The target is a putative lactoylglutathione lyase from Enterobacteriaceae.

Target sequence: MIDHTGIQVSNIALSKVFYETVLHCLGYKICLDFGHAIGFGTPISCDTENADGRDPGGDFWISVGSPHTPRTHIAFRAATHDEVNAFYQAALQHGATCNGAPGYRAQYHPNYYAAFVLDPDGYNIEAVCHKAPELTEKKRMP

Starting minibinder sequence: SPFRITVFLEVLPEGRYRLRFEVEDPEGEITEAEQVIRRPGMTVREVKRFVERMLRRIFPGFRDNLEIEIREV

Here is the predicted structure of the unmutated complex.
């Protein structure tokens, strides 16, 4: 299991707004903001009072520096298709480039529902949900 | 100039520690951050080592140009 990861960004102020906004759709928040380095996480990965000794700044970091060559691909798990859709719309509204609209990617597997965007530095950021269509939707469409 | 990080460490009940960070970048601009962590069974010395190692991981490319001071309050 990955404890934490991060990317270097060319404009920390721009990337802070971008990631705060798009990752909020996935249940993330800023855990620790040092100005030149900012950590994001969920309530679980930001939990600094848990005894398991996790890093107090979350599981995803951005920091000032030269963007990686090649640009790293990072996929975030989404709980629902609605989260994938919201992630994509928020990203486009905050200056991201479309790199794959929300939809199924059957070439990966039948329930792979994902969206891809290029962040301000060209990093390929994905939100993906692996859940099958809900049974309640199936019953609602007799 | 190096990044200068001063950490004010306050011991709290139940193995908790309040950490207040003052981060001075090479141009002299200061950013402040604060967090409460829980590390039951660790000594203050062990907590200081944990905090220093964490900070050196977080600031990429500046490990040799990063000055850290931890002050117990």

All structures and outcomes below were computed by a structure prediction model, and none was measured in the laboratory.

## Variant 1: a loop glycine

The first replacement was G61→A, in a binder loop where the glycine made no steady contact with the target. Bearing this substitution, the binder was predicted to bind with about the same strength.

The new methyl group only grazed target Q8 and V64, probably burying too little surface to matter. The starting design remained the template, the best design so far on which each variant was built.

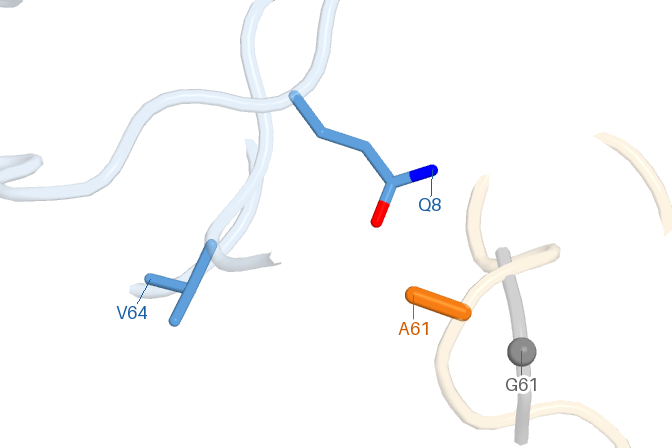
G61→A near target Q8 and V64, with the old side chain in gray, the new one in orange and target residues in blue. Each close-up shows one of several predicted models, with close polar atoms joined by dashes; a bond that most other predictions lack is treated as absent in the text.

## Variant 2: strand 1 and the helix

In F3→L/E52→D/I58→V, binder F3 on strand 1 had rested against target H36. On the helix, E52 had no steady partner, while I58 lay on target F34 and W61. Following these replacements, predicted binding was greatly enhanced.

Neither L3 nor D52 held a steady contact, but V58 kept both aromatic partners and added target A37. Binder T31, P60 and F62 gained contacts with target G35, Q8 and H36, respectively, while binder M54 lost target P56. The shorter valine may have let the helix and following loop settle closer, although this variant could not separate the three replacements. It became the template.

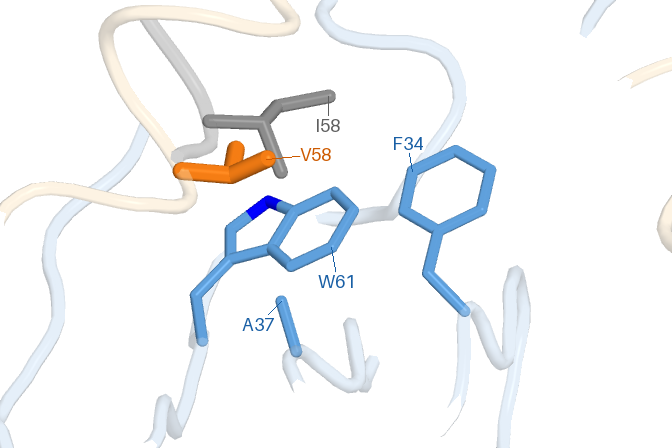
I58→V with target F34, A37 and W61.

## Variant 3: two valines

Next came V36→T/V58→I. Binder V36, on strand 3, hydrogen-bonded through its backbone to target T48 and leaned on E49, while binder V58 touched target F34, A37 and W61. Upon these replacements, the complex was predicted to form less readily.

Both new residues kept the same partners, and binder M54 regained target P56, so the contacts did not explain the decline. Neither replacement was kept.

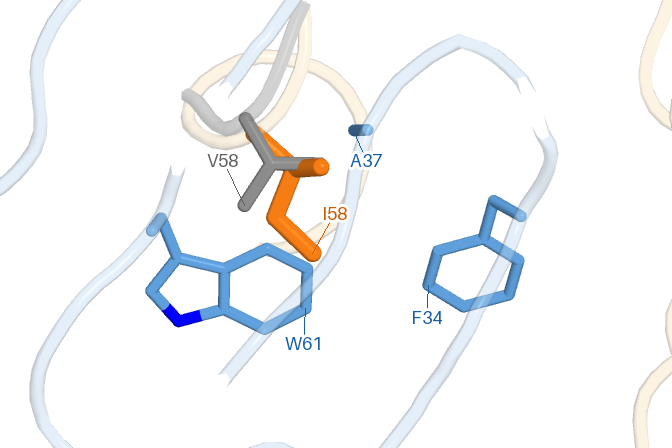
V58→I with target F34, A37 and W61.

## Variant 4: larger side chains on strand 3

T31→Y/V36→L enlarged binder T31, which lay over target F34 and G35, and binder V36, which met target T48 and E49. Introducing the pair decreased the binder's computed affinity.

Y31 extended to target H36, L36 preserved the backbone hydrogen bond and the E49 contact, and binder M54 again reached target P56. Touching more of the target was evidently not enough. Either larger side chain may have fitted awkwardly, and the template stayed as it was.

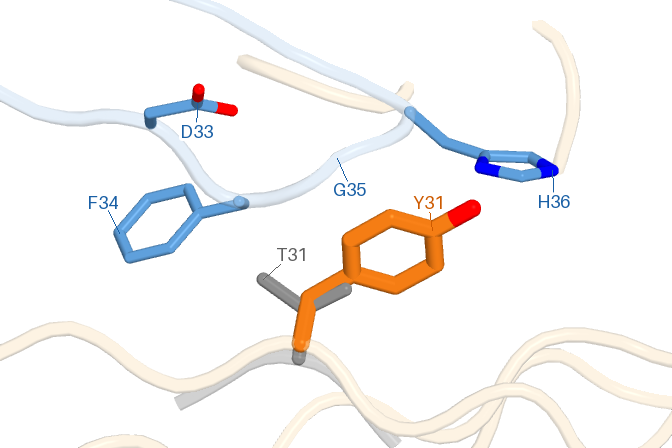
T31→Y with target D33, F34, G35 and H36.

## Variant 5: position 58 alone

V58→I was now made by itself, at the helix position facing target F34, A37 and W61. The model suggested that it left affinity lower than before.

I58 retained F34 and W61 but lost A37, while binder M54 recovered target P56. Since isoleucine differs from valine by just one carbon, the site probably had little spare room. This result supported a role for V58 in the gain of variant 2 and could account for the decline in variant 3. Valine was retained.

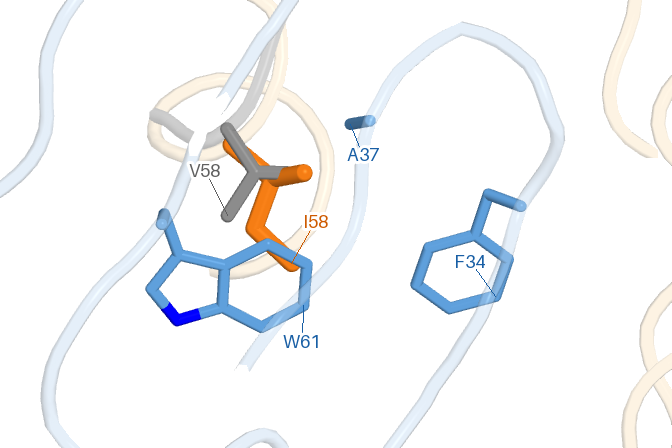
The single replacement V58→I with target F34, A37 and W61.

## Variant 6: strand 3 and the loop

T31→V/G61→A changed the binder threonine over target F34 and G35, along with the loop glycine that skimmed target Q8 and V64. Bearing both substitutions, the binder was expected to bind more strongly.

V31 kept the same partners, A61 also brushed target G65, and binder M54 regained target P56. Valine resembles threonine in shape but has a methyl in place of the hydroxyl, which should suit the nonpolar ring of F34. G61→A had been neutral on the starting design, making V31 the likelier contributor, though it was never tested alone. Both replacements entered the template.

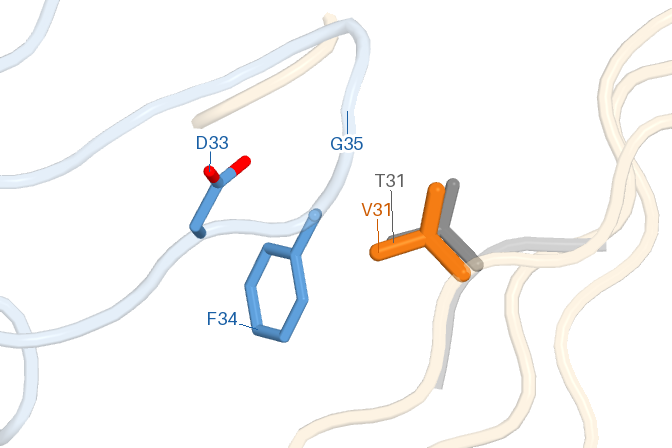
T31→V with target D33, F34 and G35.

## Variant 7: around target F34 and H36

In V31→T/V58→I/F62→W, binder V31 had covered target F34 and G35, binder V58 had met target F34, A37 and W61, and binder loop residue F62 had rested on target H36. Following these replacements, modelled binding was sharply reduced.

T31 lost G35, I58 lost A37, and binder M54 and L55 both came away from target F34. W62 added target V64 and binder I37 reached target P56, without making up the loss. The likely cause was loosened packing around F34, though the tryptophan's share could not be separated from that of the two reversions. The variant was dropped.

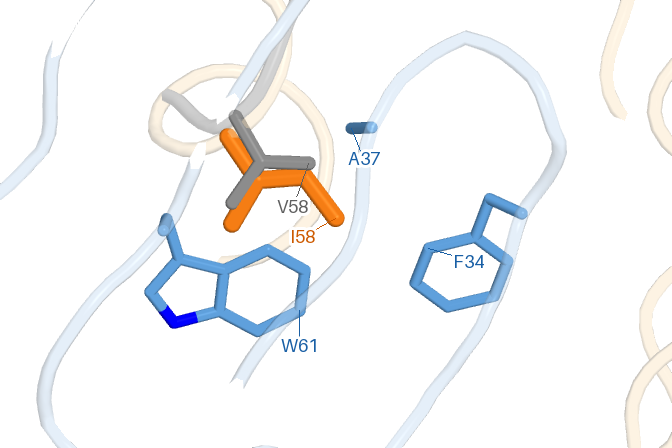
V58→I, one of three replacements, with target F34, A37 and W61.

## Variant 8: both ends of the interface

R38→Y/P60→S/F62→T involved binder R38, on strand 3, which shared a backbone hydrogen bond with target T48 and lay against E49. Binder loop residues P60 and F62 touched target Q8 and H36, respectively. Upon these replacements, the computed complex formed less readily.

Y38 kept its contacts and spread to target A51 and D52, and new hydrogen bonds appeared elsewhere. However, S60 barely reached Q8, and T62 had no steady partner. Trading the loop's proline and aromatic ring for small polar residues plausibly cost both rigidity and buried surface, though Y38 may also have contributed. None was carried forward.

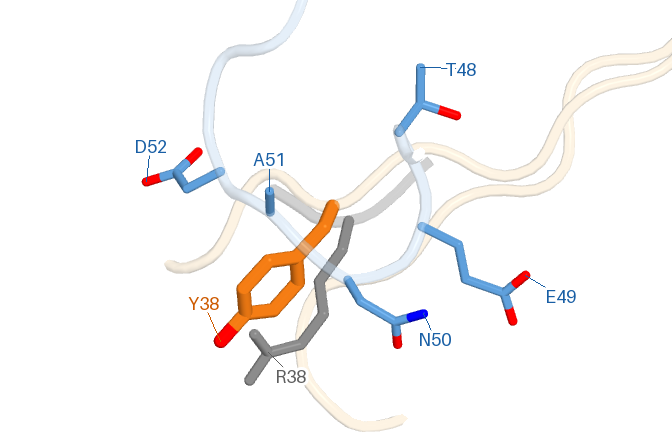
R38→Y with target T48, E49, N50, A51 and D52.

## Variant 9: just past the helix

F59→I replaced the binder loop phenylalanine that lay against target F34, H36 and A37. Introducing it greatly decreased predicted affinity.

I59 touched only A37, and a new contact between binder L3 and target H36 did not compensate. Isoleucine is also hydrophobic, so the site probably needed the reach and flat face of a ring to engage F34 and H36 together. The template kept F59.

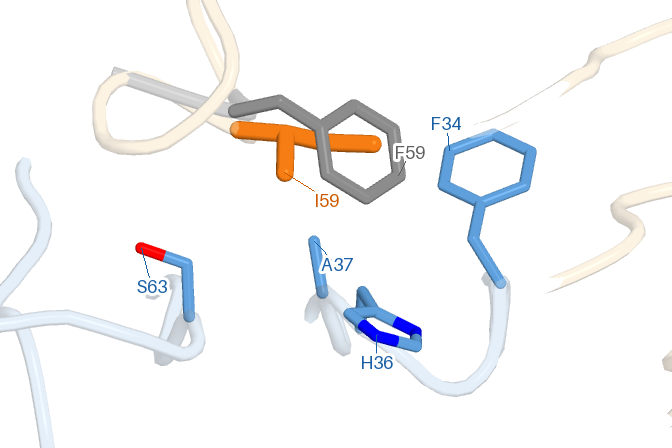
F59→I with target F34, H36, A37 and S63.

## Variant 10: beside target P56

In Q35→K/M54→Y, binder Q35 on strand 3 had touched target L32, T48 and P56 and hydrogen-bonded to the P56 backbone. Binder M54, on the helix, had touched target F34 and P56. The model suggested that the pair left affinity about where it was.

K35 added hydrogen bonds to the backbone of target C31 and C46. Y54 lay against target D55, P56 and W61 and hydrogen-bonded to D55 and the G57 backbone, but it lost F34, while binder V58 lost target A37. Polar groups must shed water to form such bonds, which may explain the lack of net gain. The template was unchanged.

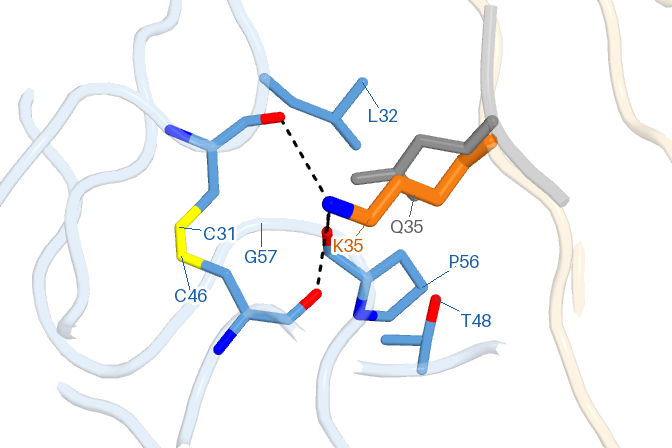
Q35→K with target C31, L32, C46, T48, P56 and G57.

## Variant 11: position 54 alone

M54→F changed only the helix methionine that touched target F34 and P56. Bearing this substitution, the binder was predicted to bind more strongly.

F54 kept both partners and added target L32, D55 and W61. Nearby, binder I37 reached target P56, and binder Q35 shifted its hydrogen bond to target T48. A rigid, nonpolar ring seemed to fill this largely hydrophobic hollow better than a flexible methionine. The tyrosine in variant 10 may have been held back by its hydroxyl or by the accompanying K35. F54 joined the template.

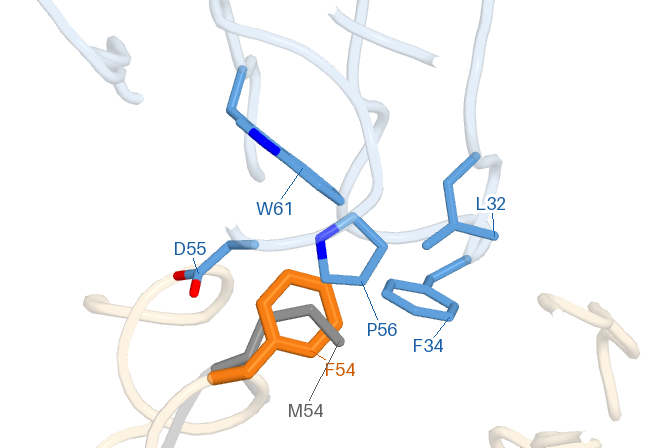
M54→F with target L32, F34, D55, P56 and W61.

## Variant 12: a leucine and an arginine

L3→S/R39→W replaced binder L3, now touching target H36, and binder loop residue R39, which lay on target G53 and hydrogen-bonded to the backbone of G53 and R54. Following these replacements, computed binding was reduced.

S3 made no steady contact, and W39 stayed on G53 without the hydrogen bonds. Binder F50 and F54 also lost target D55. Arginine is well suited to donating hydrogen bonds to exposed backbone carbonyls and may have steadied this target loop, but losing the leucine could have mattered too. Both replacements were discarded.

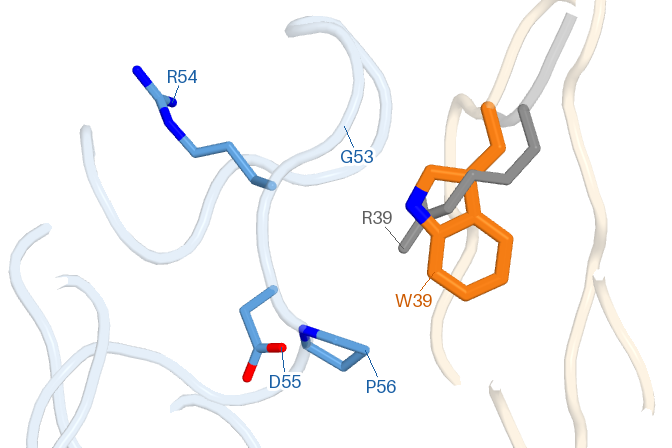
R39→W with target G53, R54, D55 and P56.

## Variant 13: three separate sites

In D25→L/Q35→N/A61→M, binder D25 on strand 2 had touched target H36. Binder Q35 had hydrogen-bonded to target T48 and lain against T48 and P56, and binder A61 had grazed target Q8, V64 and G65. Upon these replacements, the complex was expected to form less readily.

L25 still met H36, while the shorter N35 kept the hydrogen bond but lost the packing. M61 settled on target S63 and V64, and binder L3 and F62 lost their target contacts. The bulky methionine may have displaced the loop, although no replacement was isolated. The template stood.

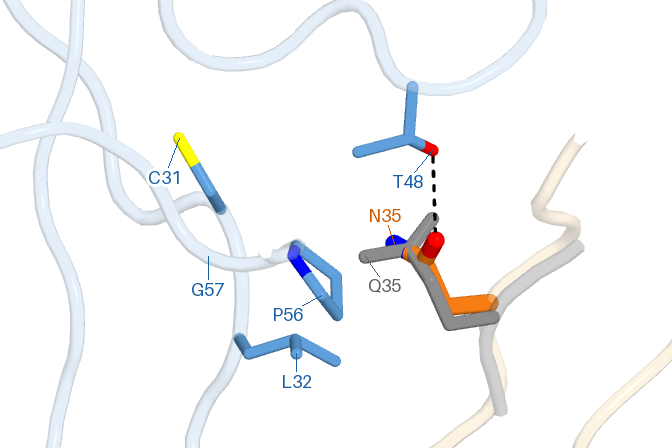
Q35→N with target C31, L32, T48, P56 and G57.

## Variant 14: a charge on the helix

F50→E put a negative charge in place of a binder ring that rested on target D55 and P56. Introducing it left modelled affinity essentially unchanged.

E50 made no steady contact, and binder Q35 shifted toward target C31 and L32. The position probably lay at the rim, where the ring added little and glutamate could turn toward water, away from D55. The replacement was not adopted.

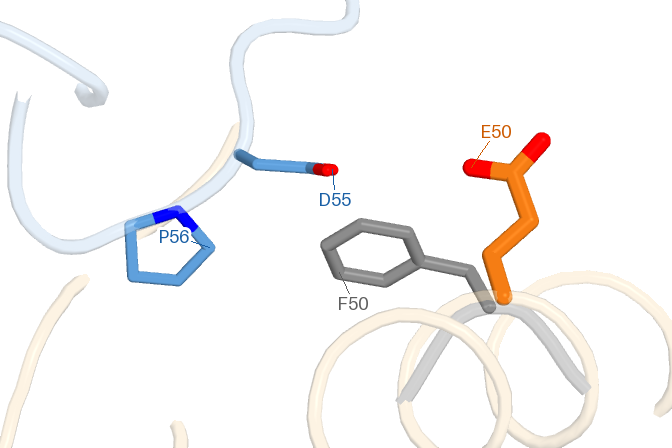
F50→E with target D55 and P56.

## Variant 15: the helix and the loop

F54→M/A61→V altered binder F54, which contacted target L32, F34, D55, P56 and W61, and binder A61, which skimmed target Q8, V64 and G65. The model suggested that the pair left affinity lower than before.

M54 reached only F34 and P56, while V61 pressed on G65 and binder F62 lost target V64. Undoing the gain of variant 11 was the simplest explanation, with loop crowding a possible addition. F54 and A61 stayed.

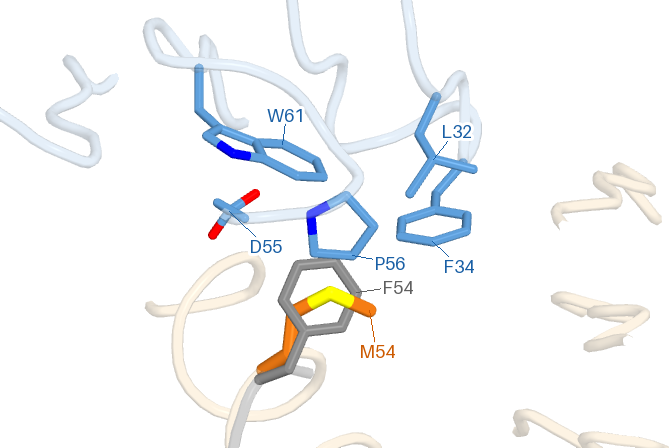
F54→M with target L32, F34, D55, P56 and W61.

## Variant 16: a charge reversal

E32→R reversed the charge of a binder residue on strand 3 that only brushed target D33. Bearing this substitution, the binder was predicted to bind about as strongly as the template.

R32 formed neither a salt bridge with D33 nor any other steady contact. An opposite charge probably offered little because the side chain pointed away from the interface. E32 was retained.

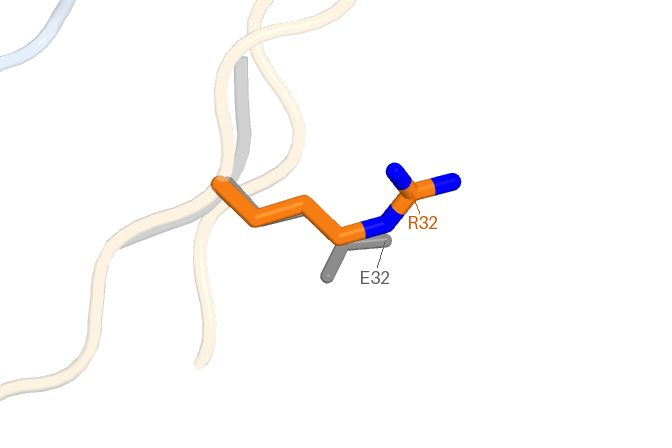
E32→R, with no target residue close enough to be drawn.

## Variant 17: arginine to lysine

R53→K replaced a binder helix arginine that formed a salt bridge with target D55. Following this replacement, predicted binding was essentially unaltered.

K53 kept the charge but made no steady contact. The bridge was apparently dispensable, perhaps because exposed ion pairs compete with water and the binder's R57 could also pair with D55. The template kept R53.

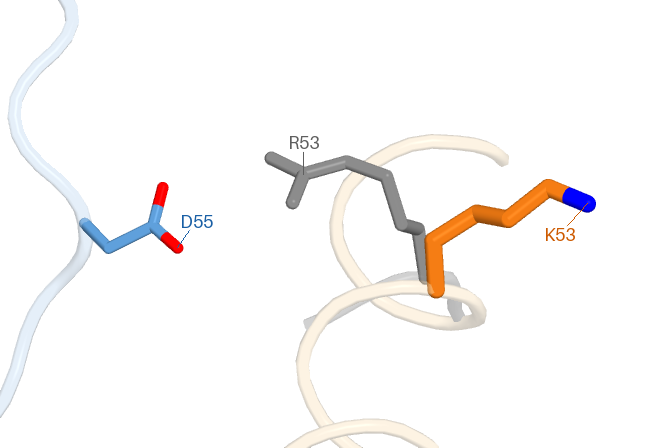
R53→K with target D55.

## Variant 18: an isoleucine on strand 3

I37→S shortened the binder side chain that lay against target P56. Upon this replacement, the modelled complex formed less readily.

S37 touched target T48 instead, and farther away binder L3 lost target H36 and binder F62 lost target V64. A small polar residue probably could not cover the proline ring, and it may also have supported the strand less well. I37 was kept.

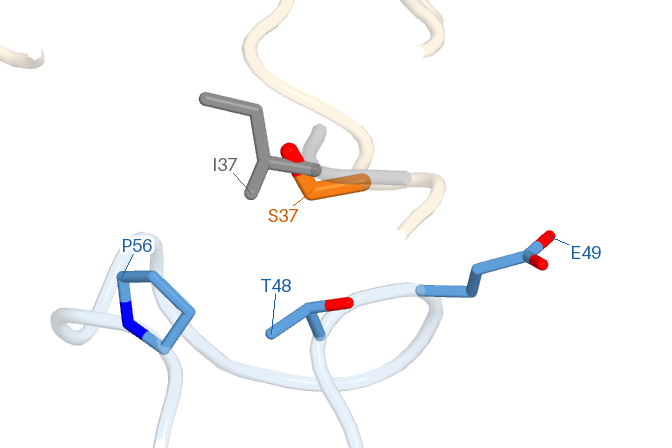
I37→S with target T48, E49 and P56.

## The best design and what the target favors

Variant 11 was the best design overall. It carried F3→L/T31→V/E52→D/M54→F/I58→V/G61→A and was predicted, with a confidently modelled interface, to bind far more strongly than the starting design.

Final sequence: SPLRITVFLEVLPEGRYRLRFEVEDPEGEIVEAEQVIRRPGMTVREVKRFVDRFLRRVFPAFRDNLEIEIREV

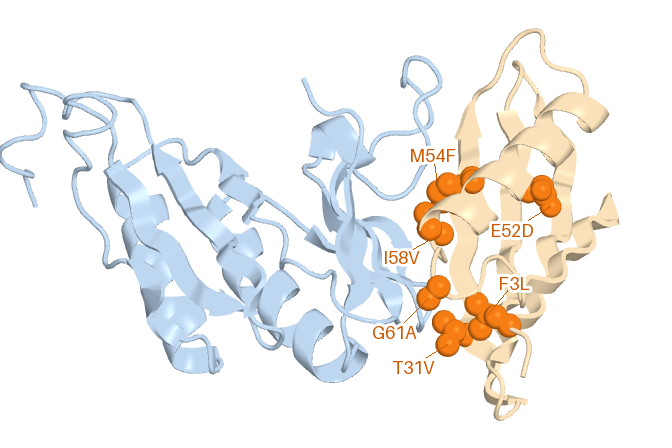
The whole final complex, with the target in pale blue, the binder in pale orange and side chains that differ from the start as orange spheres.

Above all, the predictions favored closely fitted nonpolar side chains around target F34 and its neighbors L32, H36, A37, P56 and W61. Single replacements supported phenylalanine at binder positions 54 and 59, the compact valine at 58 and isoleucine at 37. Evidence for the binder's V31, P60, F62 and a small residue at 61 came only from combined replacements. Binder F21, V23, A33 and L55 also surrounded target F34 but were never varied.

Along the target's loop from T48 to P56, the favored design made backbone hydrogen bonds to T48 through binder positions 36 and 38 and used binder Q35 and R39 as polar partners. The replacements tried alone at binder positions 32, 50 and 53 made little difference.

The predictions argued against removing the ring at binder position 59, enlarging 58, or making 37 small and polar. They also gave no reason to pursue extra hydrogen bonds or peripheral charges at the expense of packing around target F34.